# Nanobody substitutions at the surface of an archaeal Roadblock/LAMTOR2 domain

The target is a Roadblock/LAMTOR2 domain-containing protein from a Nitrososphaerota archaeon: MLFVNVVPENKDEFEILCDKVFKIDDKIRSCRVINNKGKLEAGGMREGLKALEDSKKDEMLFMELSLRVRMRHEFDEEFGAVEFSLSYRGKIIVVSFPMKDERVLLVTTERQVDLGKVPFEILKLLK

The starting binder is a nanobody (VHH): QVQLQESGGGLVQAGGSLRLSCAASGNTRILYFMGWYRQAPGKEREFVAAINRLGDTTYADSVKGRFTISRDNAKNTVYLQMNSLKPEDTAVYYCASTRRGYWGQGTQVTVSS

The site on the target combines a helical face, carrying Lys11, Asp12, Glu15, Ile16, Asp19, Phe22 and Lys23, with a loop region from Leu40 to Gly48. Numbering is sequential along each chain and follows no antibody scheme. All structures and outcomes here are computed predictions, and none is a laboratory measurement.

## The CDRs against the helix and loop

The first mutant of the starting design is Tyr32Phe + Arg100His. Tyr32, in CDR1, lies against target Asp12, Glu15, Ile16 and Asp19 and hydrogen-bonds to Asp19, while Arg100, in CDR3, hydrogen-bonds to the backbone of target Glu41. The mutant is a poorer predicted binder and has no reliable placement on the target. Phenylalanine lacks the hydroxyl and histidine lacks arginine's reach, so either could be responsible.

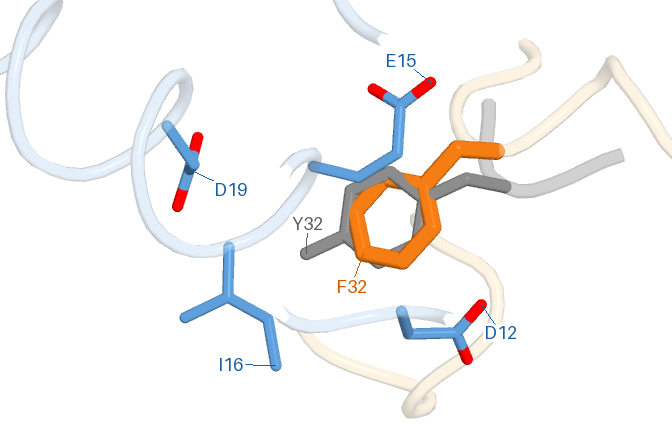
Tyr32Phe, with the old side chain in gray, the new one in orange and target Asp12, Glu15, Ile16 and Asp19 in blue. Throughout, dashed lines are the polar contacts of just the one model drawn; the text goes by what most predictions agree on, which may be fewer bonds.

Arg53Tyr replaces a CDR2 arginine that forms a salt bridge with target Asp12 but also rests against the like-charged target Lys11. The result is a poorer predicted binder, with an uncertain pose. The salt bridge probably outweighs any repulsion from the lysine.

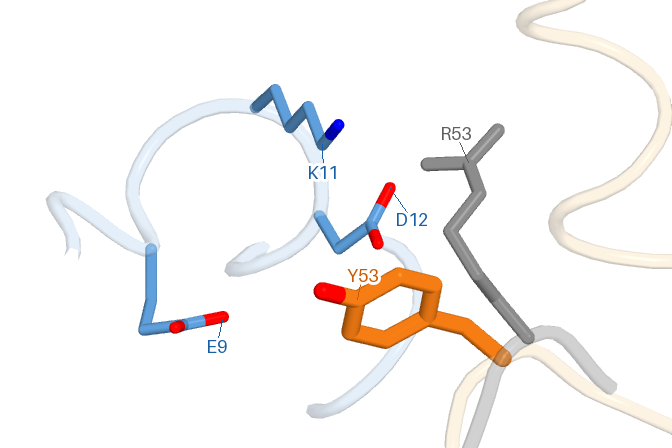
Arg53Tyr, overlaid on the earlier pose, beside target Glu9, Lys11 and Asp12.

Tyr32Asn + Arg99Tyr changes the tyrosine on the target helix together with a CDR3 arginine that forms salt bridges with target Glu15 and Asp19 and touches target Gly43. This pair makes a poorer predicted binder, and its contacts cannot be assigned. Both original residues engage target Asp19, so their joint loss may leave that acid poorly matched.

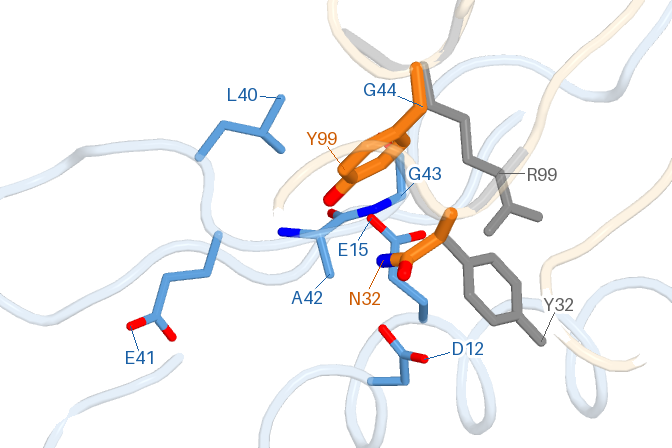
Tyr32Asn + Arg99Tyr, overlaid on the earlier pose, with target Asp12, Glu15 and Leu40 to Gly44.

Arg100Gly removes the side chain of the residue bonded to the backbone of target Glu41. It is a poorer predicted binder than the starting design. No dependable pose emerges, perhaps because a hold on the target loop is lost or because glycine makes CDR3 more flexible.

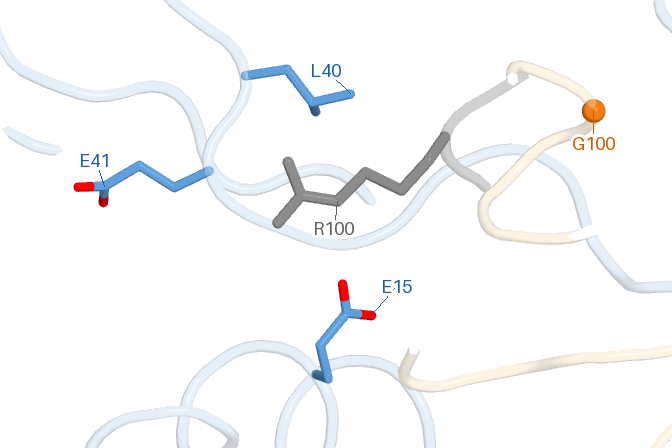
Arg100Gly, overlaid on the earlier pose, near target Glu15, Leu40 and Glu41.

Arg53Phe puts a nonpolar ring in place of the arginine paired with target Asp12. This too is a poorer predicted binder, with no settled orientation. Like tyrosine, phenylalanine offers the aspartate no positive charge, which is a plausible shared cause.

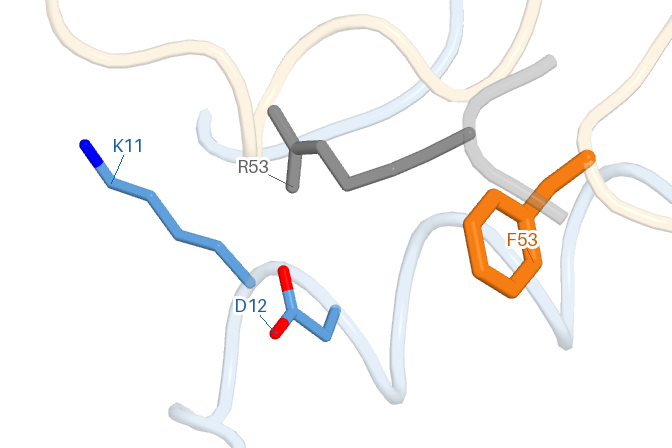
Arg53Phe beside target Lys11 and Asp12.

## CDR1 and CDR2 around target Asp12

Ile30Leu alters a CDR1 residue that has no persistent contact with the target. The mutant is a better predicted binder and becomes the best design so far. Leu30 makes no lasting contact either, so the contacts do not explain the gain, although an effect on the shape of CDR1 is possible.

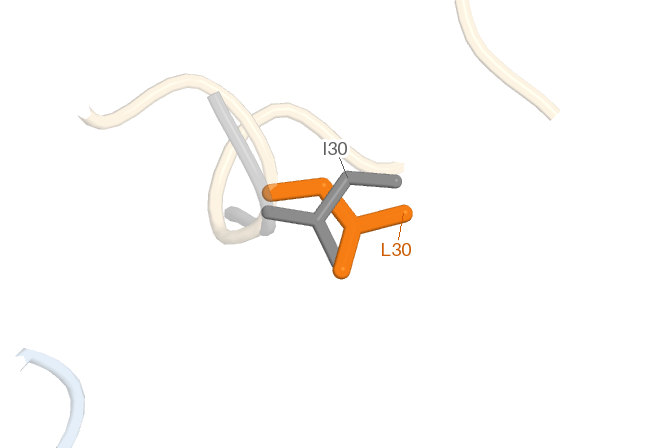
Ile30Leu, with no target residue near enough to be drawn.

Arg53Tyr is now made in the Leu30 design, where the arginine still adjoins target Lys11 and pairs with target Asp12. It gives a far poorer predicted binder that cannot be placed with confidence. Leu30 apparently does not compensate for the missing salt bridge.

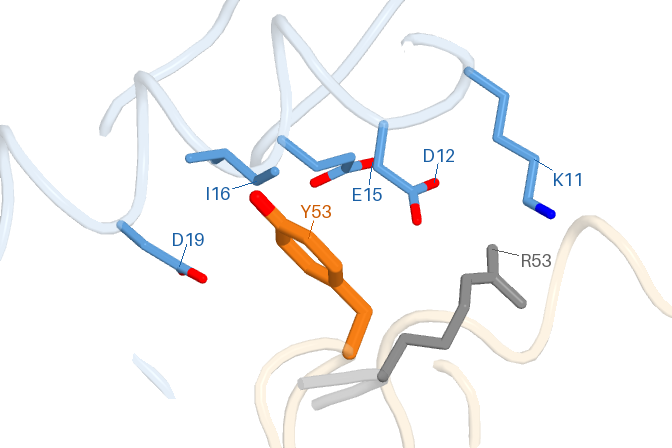
Arg53Tyr, overlaid on the earlier pose, with target Lys11, Asp12, Glu15, Ile16 and Asp19.

Tyr32Arg introduces a positive charge where the tyrosine covers target Asp12, Glu15, Ile16 and Asp19. Compared with the best design so far, it is a far poorer predicted binder, and its pose is unresolved. Although the surroundings are acidic, a flexible cation seems unable to replace a flat ring with a well-placed hydroxyl.

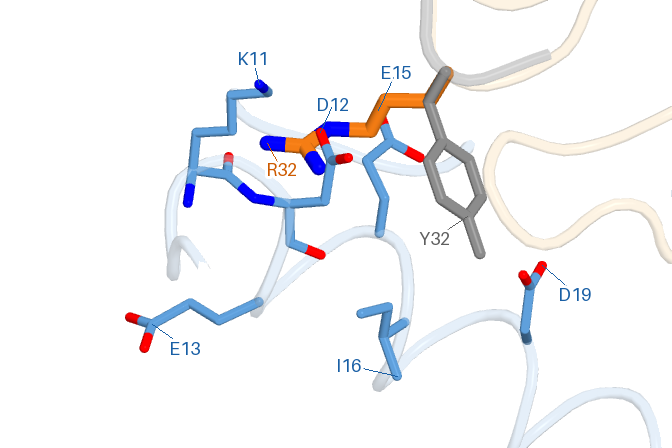
Tyr32Arg, overlaid on the earlier pose, among target residues including Asp12, Glu15, Ile16 and Asp19.

Leu54Tyr enlarges a CDR2 residue that only grazes target Ile16. A better predicted binder results, and Tyr54 is carried forward with Leu30. The new ring lies against target Asp12 and Ile16, and the residue hydrogen-bonds to Asp12. Tyrosine probably suits this spot because it can serve a hydrophobic side chain and a neighboring carboxylate at once.

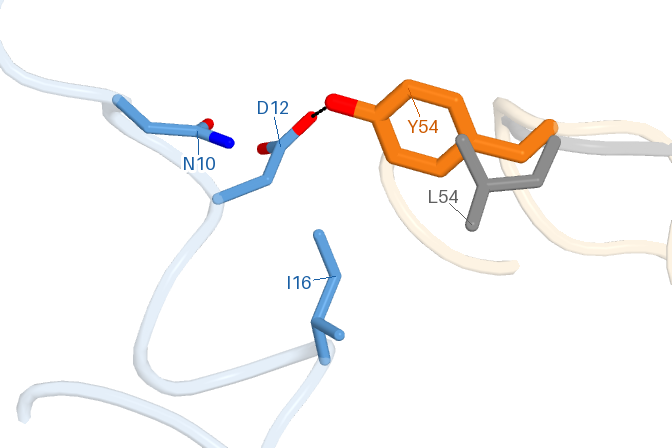
Leu54Tyr with target Asn10, Asp12 and Ile16.

## The helix face and target Glu47

Tyr32Asn + Thr98Gln shortens the residue lying across the target helix and lengthens a CDR3 residue that, in the best design so far, hydrogen-bonds to target Glu47. The combination is a far poorer predicted binder, without a trustworthy pose. Asparagine cannot cover the same surface as a ring, and glutamine may overshoot the threonine's partner, but the effects cannot be separated.

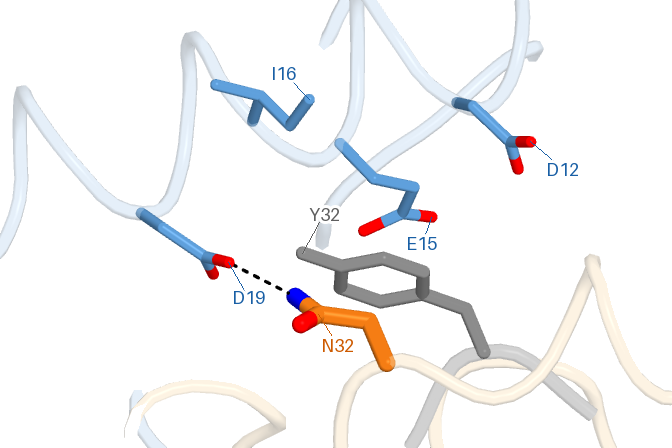
Tyr32Asn facing target Asp12, Glu15, Ile16 and Asp19.

Tyr32Arg is next made with Tyr54 present, again replacing the ring that rests on the helix and bonds to target Asp19. The mutant is a far poorer predicted binder, and its position is again uncertain. The added contacts of Tyr54 do not appear to make Tyr32 dispensable.

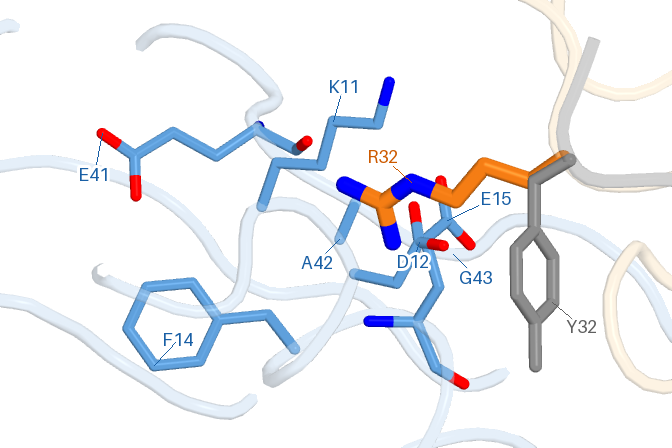
Tyr32Arg, overlaid on the earlier pose, near target residues including Lys11, Asp12, Glu15 and Glu41.

Phe33Arg + Gly101Ala changes a CDR1 ring that leans on target Glu47 and a CDR3 glycine with no stable target contact. This mutant is a far better predicted binder, and both substitutions join the best design so far. Arg33 keeps the packing against target Glu47 and adds a salt bridge to it, while Ala101 makes no regular contact. The binder's framework Tyr37 also regains a hydrogen bond to the backbone of target Gly48, seen in the starting design. The new charge pair is an attractive explanation, but neither substitution is tested alone, and alanine may help by stiffening CDR3.

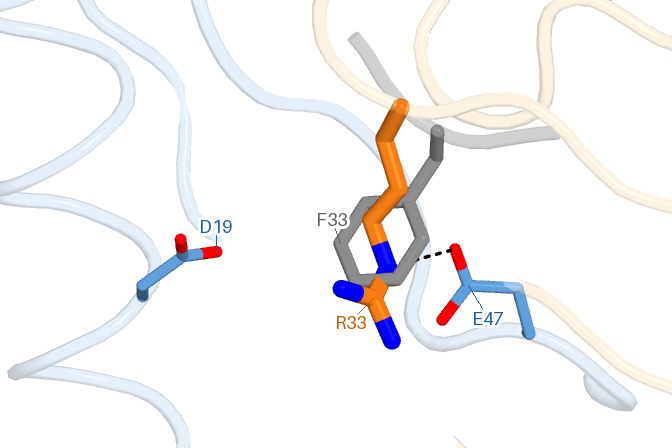
Phe33Arg with target Asp19 and Glu47.

## The helix from target Lys11 to Asp19

Arg29Ile + Arg53Tyr replaces a CDR1 arginine that just brushes target Lys11, along with the arginine paired with target Asp12. The outcome is a far poorer predicted binder with no well-defined pose. Loss of the salt bridge fits the earlier mutants at position 53, though position 29 may also contribute.

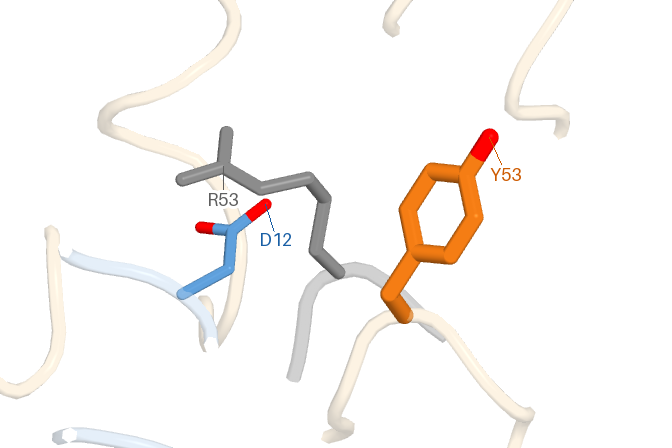
Arg53Tyr beside target Asp12.

Asn52Lys places a longer, charged side chain where a CDR2 asparagine hydrogen-bonds to target Asp19. It makes a far poorer predicted binder. Lys52 does form a salt bridge with that aspartate, but binder Ala50 loses its packing against target Glu47, and binder Tyr54 loses its packing against target Ile16. Accommodating the lysine probably shifts CDR2, costing more than the charge pair returns.

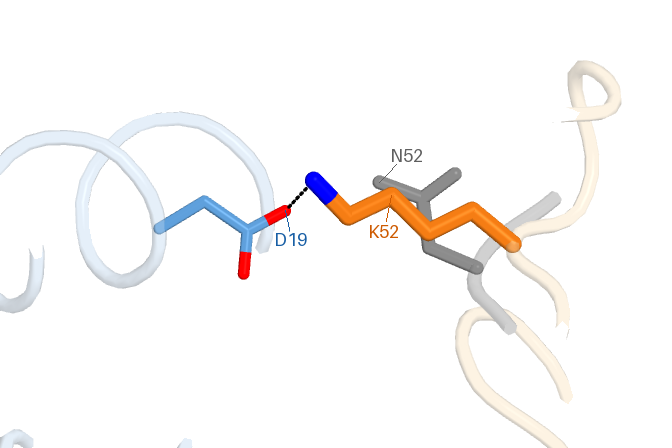
Asn52Lys beside target Asp19.

In Tyr32Arg + Arg100Leu, the outgoing tyrosine contacts target Asp12, Glu15 and Asp19, and the outgoing arginine touches target Leu40 and bonds to the backbone of target Glu41. The pair yields a far poorer predicted binder, whose contacts cannot be read reliably. Tyr32Arg alone was enough for a large drop in earlier designs, so this mutant says little about leucine at position 100.

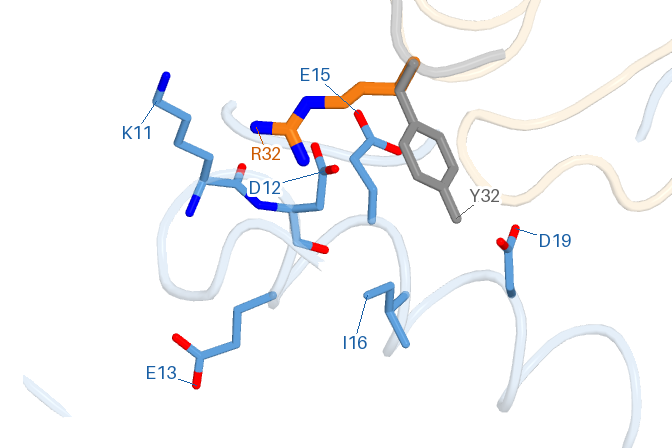
Tyr32Arg, overlaid on the earlier pose, with target residues including Asp12, Glu15, Ile16 and Asp19.

Arg29Ile alone changes the arginine in marginal contact with target Lys11. It is a far poorer predicted binder and finds no convincing placement. So faint a contact does not explain the drop. Arg29 may instead support the conformation of CDR1 or add general attraction toward an acidic site.

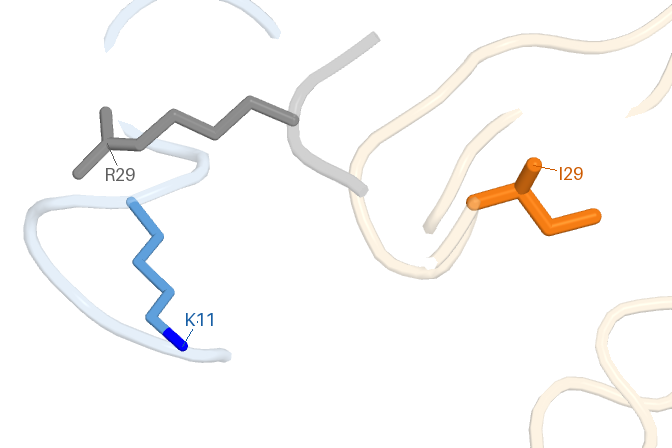
Arg29Ile, overlaid on the earlier pose, near target Lys11.

## The interface as a whole

The best design overall carries Ile30Leu + Phe33Arg + Leu54Tyr + Gly101Ala. It is a far better predicted binder than the starting design, and its interface is modelled with moderate confidence.

Its sequence is: QVQLQESGGGLVQAGGSLRLSCAASGNTRLLYRMGWYRQAPGKEREFVAAINRYGDTTYADSVKGRFTISRDNAKNTVYLQMNSLKPEDTAVYYCASTRRAYWGQGTQVTVSS

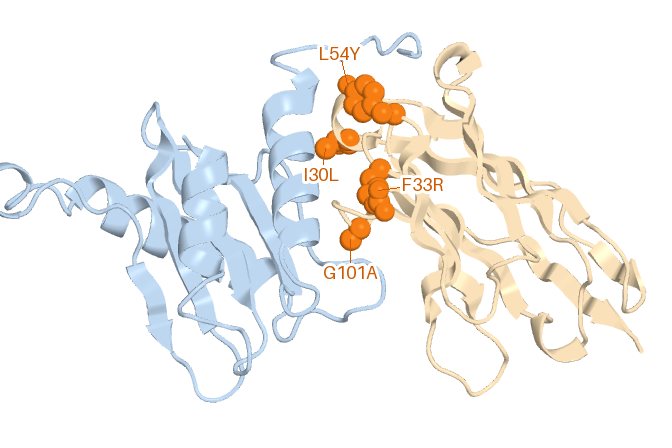
The final complex, with the target in pale blue, the binder in pale orange and the side chains that differ from the start as orange spheres.

The predictions favor a binder that meets this target's acidic residues with well-placed arginines and hydrogen-bond donors. On the helix, binder Arg53 and Tyr54 engage target Asp12, with the tyrosine also covering target Ile16. Binder Tyr32, Asn52 and Arg99 converge on target Asp19, and binder Asp56 pairs with target Lys23. On the loop, binder Arg33, Phe47, Ala50 and Thr98 surround target Glu47, while binder Tyr37 and Arg100 bond to the target backbone.

The preferred side chains are tyrosines at binder positions 32 and 54, a compact polar residue at 52, and arginines at 53 and 100. Support for Arg33, Thr98, Arg99 and Ala101 comes only from paired substitutions. Arg29 and Leu30 are also favored, despite making little or no direct contact.

The predictions disfavor aromatic replacements for Arg53, glycine at 100 and isoleucine at 29. They also argue against adding positive charge wherever an acid is near: arginine at 32 and lysine at 52 both give far poorer predicted binders, which suggests that charge helps only where the side chain also fits.